Researcher: The target is a PqqD family protein from an unclassified Sphingomonas.

Target sequence: MTITDDMMISQTGNALSTEIDGEAVLIGLETGRYFGLDSIGTEIWRRIEQPCRLDRLCTDLAEAFEGDPAMITAETRAFLALLVERDLARAA

Starting minibinder: NIKEVLQKALDLFAKILEDDELDFEEKAQLQLQILREVIKENGFNAEEAYEFLYDLLERLEKKLPKEKAKGYFEPISDFFKNKFKIK

A model of the two together, with the target as the first chain:
């Protein structure tokens, strides 16, 4: 599935989460699978608790993180695609 | 003693997963509550908690029938590591 800039990204609600030293651990409610996020993935996870446009999310992250904005955007898109593949996030 | 902590957590997780009166969300809530308590009591950082959880889930899978041992631990966002910092 290709995620485009105008899509709204949000958590599906198909997981519960807890944070350990600023890093989230998720458990998928339908599968019982555990997922681990690093601090940056956790920050992105927090930001999609409510629906957010992909382009705005990437702009906000480029301002919040130290790094090349193009690289931040590319890595964020790849991470979100992974979340969508695991039914942890939706793109609409 | 880390072995005793692991064994206690394993017994609790197994009890939770085998309890047919709990739904999936209740089971997940209890599992996360136990994990949080273990981490707090032992002062685990994220890396130590990851290793503990991985070990716990591996042992749980061997202990329970397959349909009740559903846990797999997957680190999803390793591709950010060492590339960016939150500021």
């Amino acid at each position: 599935m290709t995620i485009t800039d105008d899509m709204m990204i949000s958590q599906t609600g198909n997981a519960l989460s807890t944070e350990i030293d600023g890093e989230a651990v998720l458990i998928g409610l339908e599968t019982g699978r555990y997922f681990g996020l690093d601090s940056i993935g956790t920050e992105i996870w927090r930001r999609i608790e409510q629906p957010c446009r992909l382009d705005r999310l990437c702009t906000d992250l480029a301002e919040a993180f130290e790094g090349d904005p193009a690289m931040i955007t590319a890595e964020t898109r790849a991470f979100l695609a992974l979340l969508v593949e695991r039914d942890l996030a939706r793109a609409a | 003693n880390i072995k005793e902590v692991l064994q206690k957590a394993l017994d609790l997780f197994a009890k939770i997963l085998e309890d047919d009166e709990l739904d999936f969300e209740e089971k997940a809530q209890l599992q996360l509550q136990i994990l949080r308590e273990v981490i707090k009591e032992n002062g685990f950082n994220a890396e130590e908690a990851y290793e503990f959880l991985y070990d716990l889930l591996e042992r749980l899978e061997k202990k329970l029938p397959k349909e009740k041992a559903k846990g797999y631990f997957e680190p999803i966002s390793d591709f950010f590591k060492n590339k960016f910092k939150i500021k």

Modeller: All the structures and changes in binding here are predictions, not measurements.

Researcher: The first trial makes F13→L in the binder's first helix, with F24→L and L35→M in its second. F24 rests on target L29, while F13 and L35 only graze target Y34 and V25, respectively. What happens?

Modeller: The variant ranks far worse than the starting design, which remains the baseline. It has no reliable placement on the target. All three side chains stay hydrophobic, so their shapes may matter, perhaps within the binder's own fold, but their effects cannot be separated.

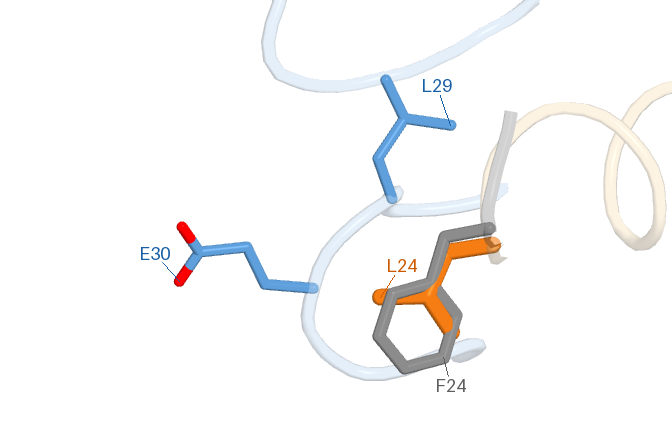
F24→L beside target L29 and E30, with the old side chain gray, the new one orange and the target's residues blue. Dashes in these pictures mark polar contacts in a single prediction; some don't hold up in repeat predictions, and the text doesn't count them.

Researcher: Binder E74 sits in a short strand, forming salt bridges with target R33 and R86 and backbone hydrogen bonds with Y34 and G36. How does E74→Q fare?

Modeller: It is predicted to bind more weakly. Glutamine hydrogen-bonds to target R86 and keeps the backbone bond to Y34, but loses the salt bridges and the bond to G36. Since the two side chains are similar in size, the arginines probably favor the negative charge.

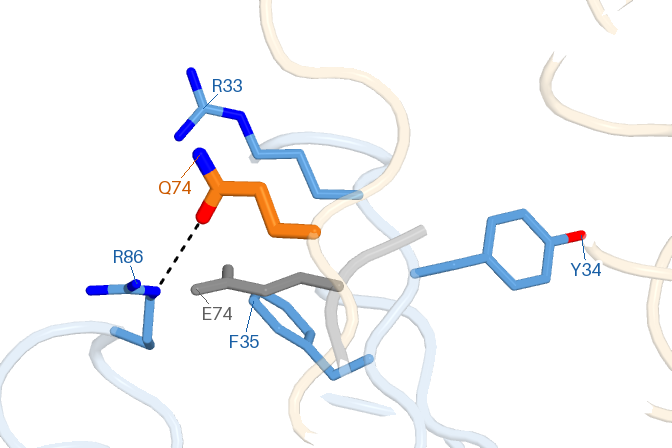
E74→Q with target R33, Y34, F35 and R86.

Researcher: What about the loop replacements Y72→D and F80→L? Binder Y72 lies against target R33, and F80 against a patch including target D38, I40, I44 and F79.

Modeller: This pair ranks better and becomes the baseline. D72 forms a salt bridge with target R33 and retains the backbone bond to Y34. The smaller L80 still touches target I40 and F79, and its backbone bonds to D38. Another acid near the arginines is a plausible benefit, though neither replacement is tested alone.

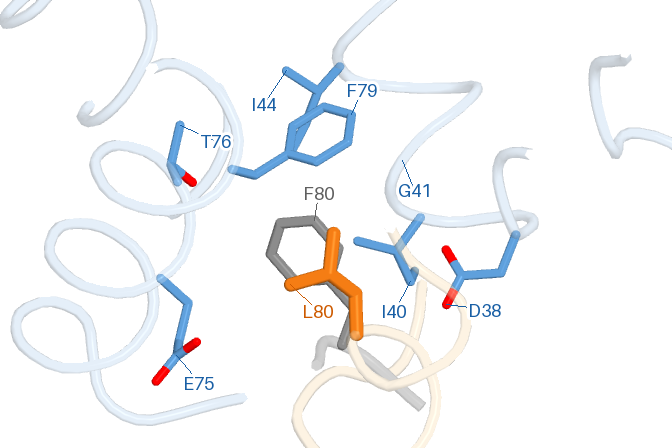
F80→L among target D38, I40, I44, E75 and F79.

Researcher: In the binder's second helix, I39 touches target I20. What does I39→W do?

Modeller: Predicted binding tightens, and W39 is carried forward. Tryptophan keeps the contact with target I20 and also reaches T18 and V25, while binder L35 now meets target Y34. The broad ring probably covers more of these largely nonpolar strand residues than isoleucine can.

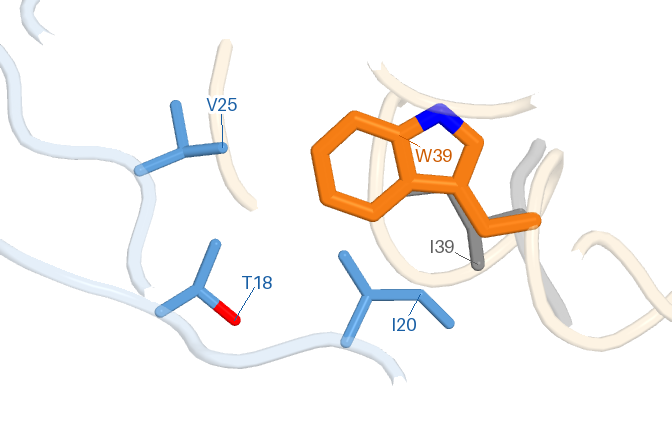
I39→W against target T18, I20 and V25.

Researcher: The next trial combines Q29→I and R36→L in the second helix with F73→A in the strand. Q29 contacts target L16, R36 contacts T18, and F73 lies along Y34, F35 and G36.

Modeller: The result ranks far worse, with no dependable bound arrangement, and is dropped. Removing the ring at 73 may leave the binder's strand poorly supported against the target's. The helix also loses two polar side chains, so the cause remains uncertain.

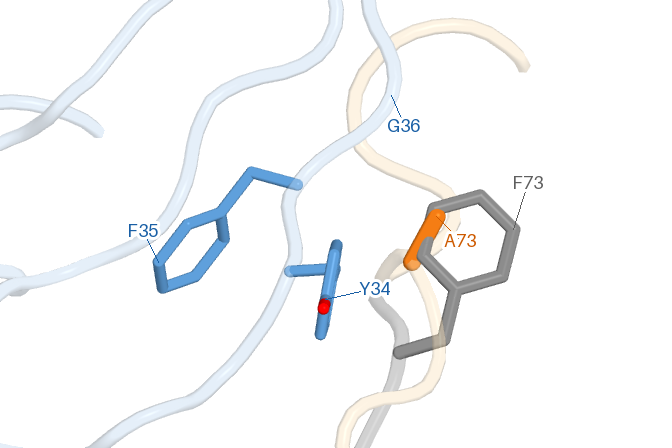
F73→A alongside target Y34, F35 and G36.

Researcher: Binder E25, in the second helix, leans on target L29, and L57, in the third, on target Y34. What comes of E25→V with L57→Q?

Modeller: Binding is expected to weaken, so the baseline stands. Both new residues keep the old partners, and the contacts alone do not explain the decline. One possibility is that a polar amide suits the tyrosine ring less well than leucine does.

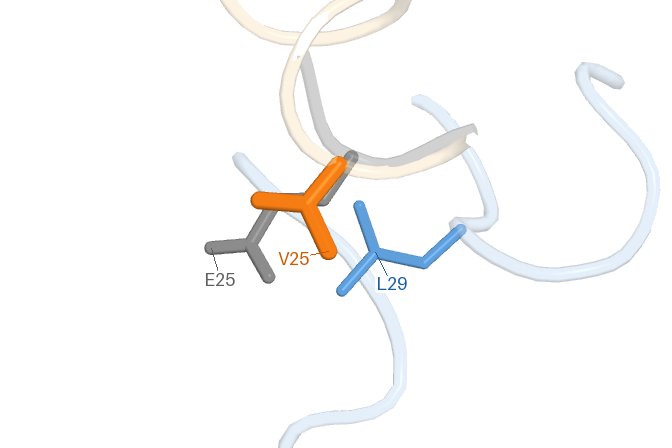
E25→V next to target L29.

Researcher: Binder I76, in the loop after the strand, nestles among target F35, L37, F79, L82, L83 and R86, with a backbone bond to G36. How does I76→L compare?

Modeller: It ranks about the same, and I76 stays. Leucine retains the backbone bond and the packing against target F35 and L37, but not the other contacts. Binder L80 and K83 gain contacts with target E75 and M71, respectively, which may compensate. An aliphatic side chain of equal size seems acceptable here.

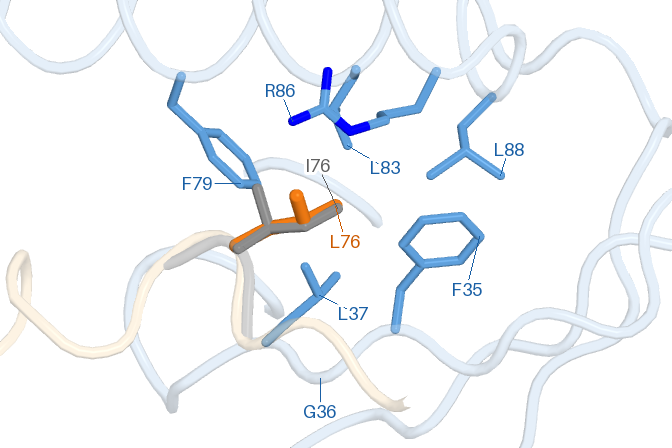
I76→L amid target F35, L37, F79, L83 and R86.

Researcher: Now take Y50→N, E74→W and I76→F together. Y50, in the third helix, touches target G36, E74 pairs with target R33 and R86, and I76 occupies that mostly hydrophobic pocket.

Modeller: This variant is predicted to bind far more weakly and is set aside. N50 hydrogen-bonds to target E23, but W74 has no salt bridges, and F76 packs only against target L37 and F79. Binder D72 also loses its backbone bond to target Y34. Lost charge and added bulk may together disturb the strand pairing, though no single replacement can be blamed.

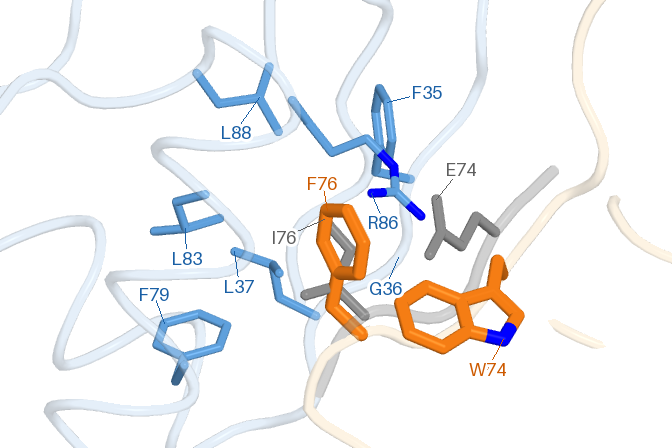
I76→F and E74→W near target F35, G36, L37, F79 and R86.

Researcher: What about Q29→K, Y50→K and F79→Y? Q29 touches target L16 and Y50 touches target G36. The binder's own F79, in the loop, just brushes target D38 and E75.

Modeller: The combination ranks better, and all three enter the baseline. K50 forms a salt bridge with target E23, lies against V25 and hydrogen-bonds to the backbone of L37. K29 still touches target L16, while the backbones of binder Y79 and S77 gain bonds to target D38. Lysine at 50, with its nonpolar stem and charged tip, looks the likeliest contributor, but that is an inference.

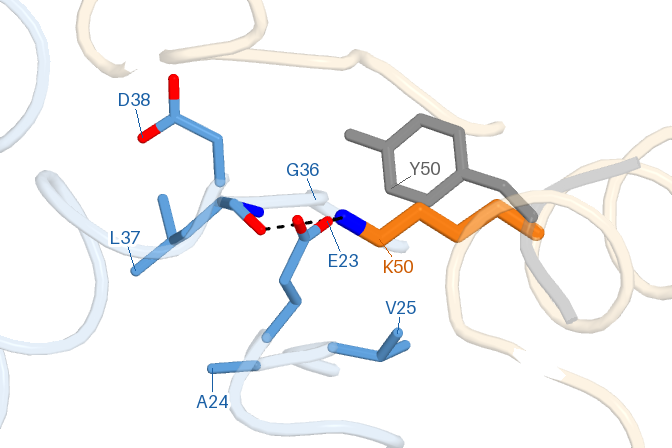
Y50→K with target E23, V25, G36 and L37.

Researcher: Binder L57 rests on target Y34, and I86, near the binder's C-terminus, on target I40 and F65. How do L57→N and I86→M do?

Modeller: They rank worse and are not kept. N57 still meets target Y34, while M86 keeps target F65 and trades I40 for E43. Both trials with an amide at 57 lose ground, suggesting a preference for a hydrophobic residue there, although each includes another replacement.

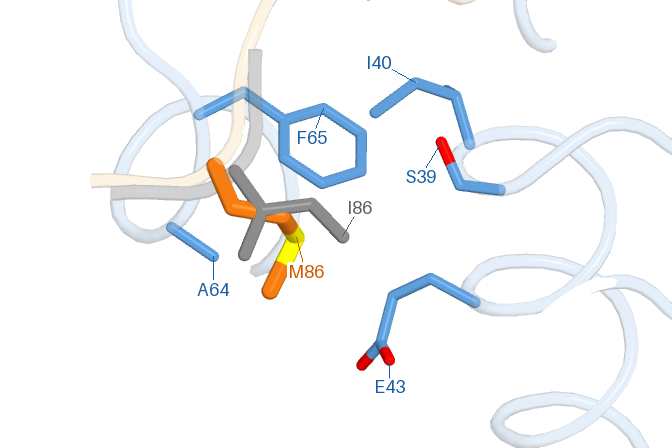
I86→M near target I40, E43 and F65.

Researcher: Next come A28→L, where the second helix meets target I27, and I76→G, at the pocket lined by target F35, L37 and F79. What is the prediction?

Modeller: A far worse ranking, with no trustworthy model of the complex, so the baseline holds. Glycine would empty the pocket and loosen the backbone, while leucine at 28 could crowd a close approach to the target. Either or both might be responsible.

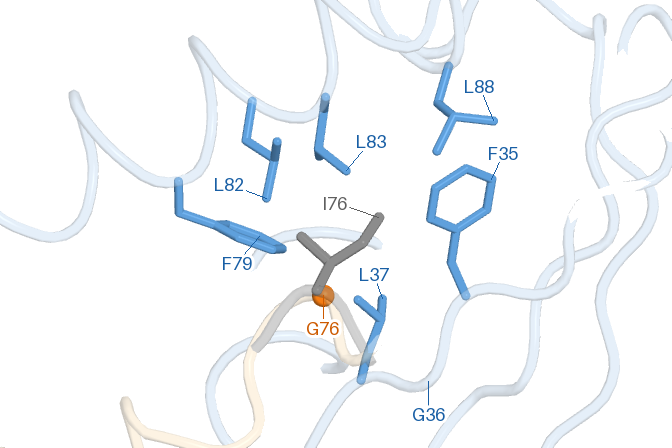
I76→G among target F35, L37, F79, L82 and L83.

Researcher: And I86→K alone, at the binder position that touches target I40 and F65?

Modeller: Predicted binding is essentially unchanged, and I86 is retained. Lysine keeps the contact with target F65 but not I40, and a salt bridge between binder K81 and target E23 disappears. Its long hydrocarbon stem may partly stand in for isoleucine at this apparently tolerant position.

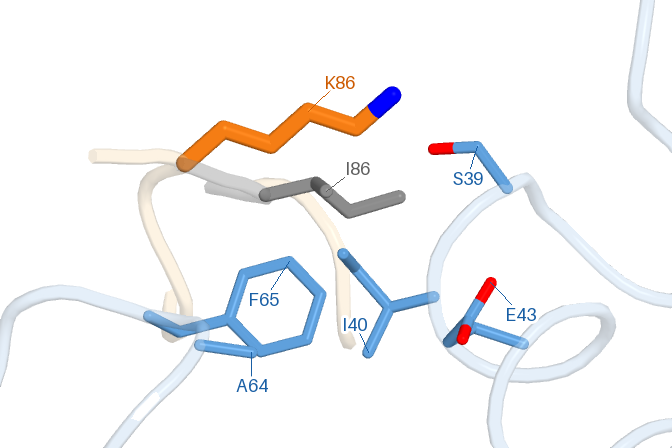
I86→K beside target I40, E43 and F65.

Researcher: In the second helix, K29 touches target L16 and L35 touches target Y34. What follows from K29→E with L35→Q?

Modeller: The pair ranks far worse and is discarded, with no convincing bound position emerging. Glutamine may disrupt nonpolar packing around target Y34 or within the binder. The earlier variant carrying L35→M also falls sharply, which fits a need for leucine, but the charge reversal at 29 cannot be ruled out.

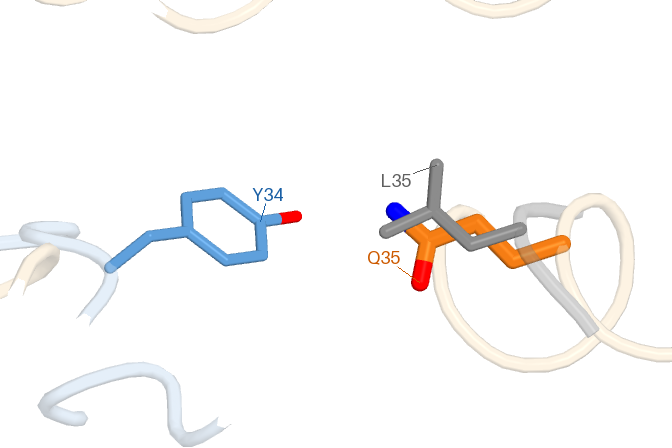
L35→Q near target Y34, with the variant laid onto the baseline's pose.

Researcher: What if binder K29, against target L16, changes by itself, as K29→V?

Modeller: The ranking hardly moves, so K29 stays. Valine touches target L16 too. The positive charge therefore seems dispensable, making Q29→K a less likely source of the earlier gain through charge.

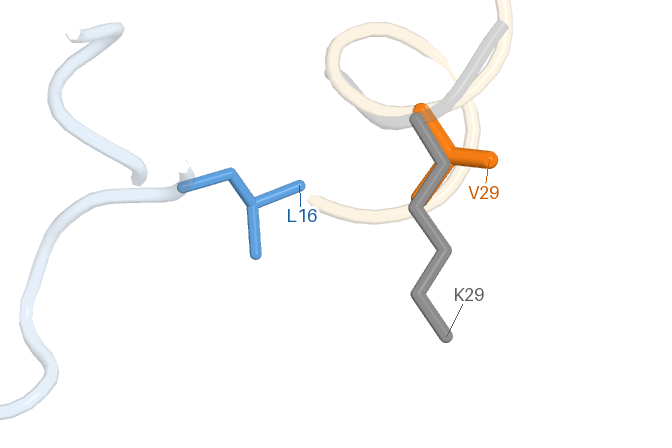
K29→V against target L16.

Researcher: The next trial makes D78→Y, Y79→V and F84→I in the binder's long loop. D78 grazes target D38, Y79 bonds to it through the backbone, and F84 sits against target I40, F65, M71, I72 and E75.

Modeller: It comes out roughly level with the baseline and is not adopted. Y78 packs against target I40, I44, E75 and F79 and hydrogen-bonds with D38, I72 and T76. However, V79 only skims target E75, I84 loses target M71 and E75, and binder S77 gives up its bonds to target D38. The gains and losses plausibly cancel.

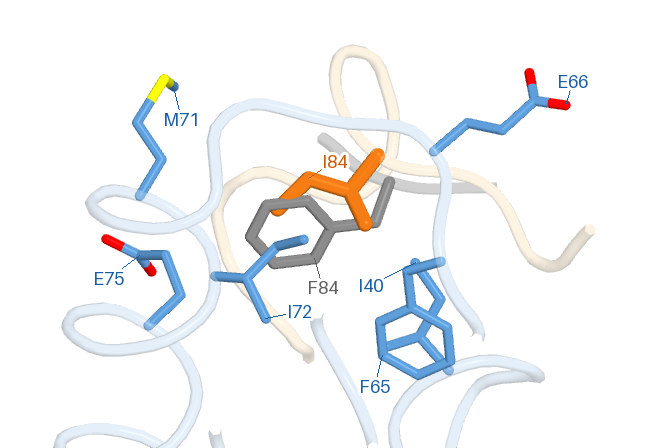
F84→I among target I40, F65, M71, I72 and E75.

Researcher: Binder Q31, in the second helix, hydrogen-bonds to target Y34. What does Q31→V give?

Modeller: It ranks far worse, so Q31 remains. The variant cannot be placed on the target with confidence, and here one replacement is responsible. Valine's side chain cannot make the hydrogen bond, and its branching is less favorable in a helix, so the reason could be a lost polar anchor, a disturbed helix or both.

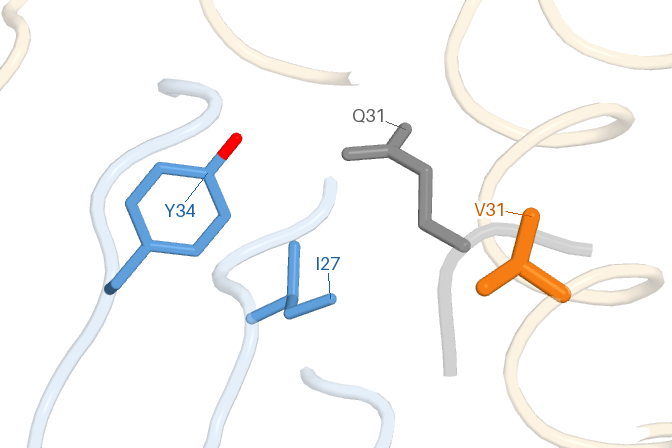
Q31→V with target I27 and Y34.

Researcher: In the third helix, binder L53 also lies against target Y34. How about L53→S?

Modeller: The prediction is weaker binding, and L53 is kept. Serine makes no consistent contact with the target, although binder A46 now touches target I20 and binder F73 touches target V25. The small polar side chain probably leaves the tyrosine ring less well covered.

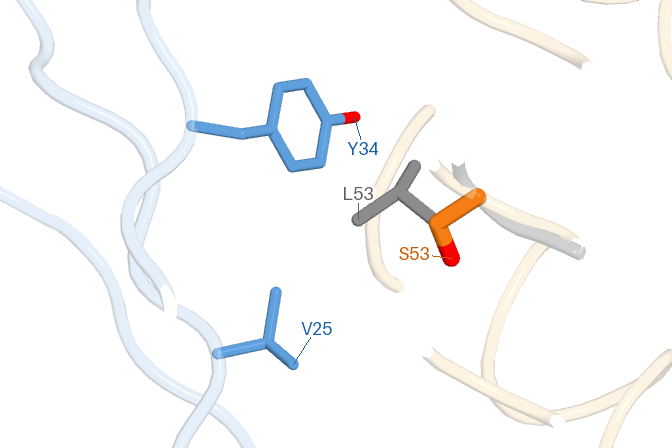
L53→S near target V25 and Y34.

Researcher: Which design is best overall?

Modeller: The baseline carrying Q29→K, I39→W, Y50→K, Y72→D, F79→Y and F80→L. It ranks far better than the start, and its interface is predicted with confidence.

Its sequence: NIKEVLQKALDLFAKILEDDELDFEEKAKLQLQILREVWKENGFNAEEAKEFLYDLLERLEKKLPKEKAKGDFEPISDYLKNKFKIK

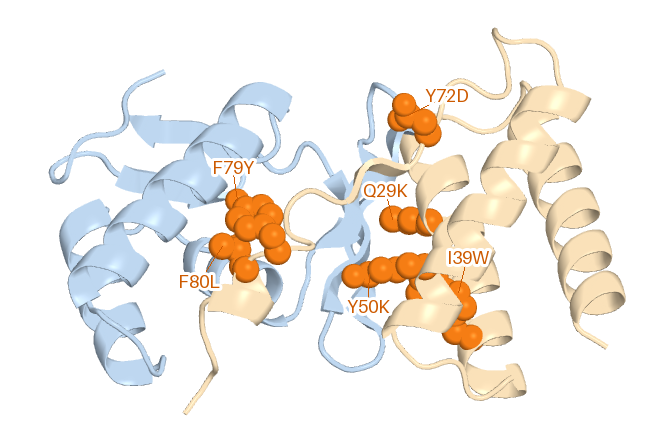
The final complex, with the target pale blue, the binder pale orange and the side chains that differ from the start as orange spheres.

Researcher: What does this target want from a binder?

Modeller: The predictions favor a binder strand paired with the backbone of target Y34 and G36, with acids at 72 and 74 facing target R33 and R86. The evidence for E74 is the more direct. Position 76 suits isoleucine or leucine, against target F35 and L37.

Around target Y34, they favor a hydrogen-bonding glutamine at 31 and a leucine at 53. Leucines at 35 and 57 and phenylalanine at 73 also look useful, though that rests on combined replacements. Tryptophan is preferred at 39, over target T18, I20 and V25, and probably lysine at 50, beside target E23. Binder positions 29 and 86 allow some variation.

The predictions argue against neutralizing binder E74, putting valine at 31 or making the leucines around target Y34 polar, and, less certainly, against glycine or a bulky ring at 76.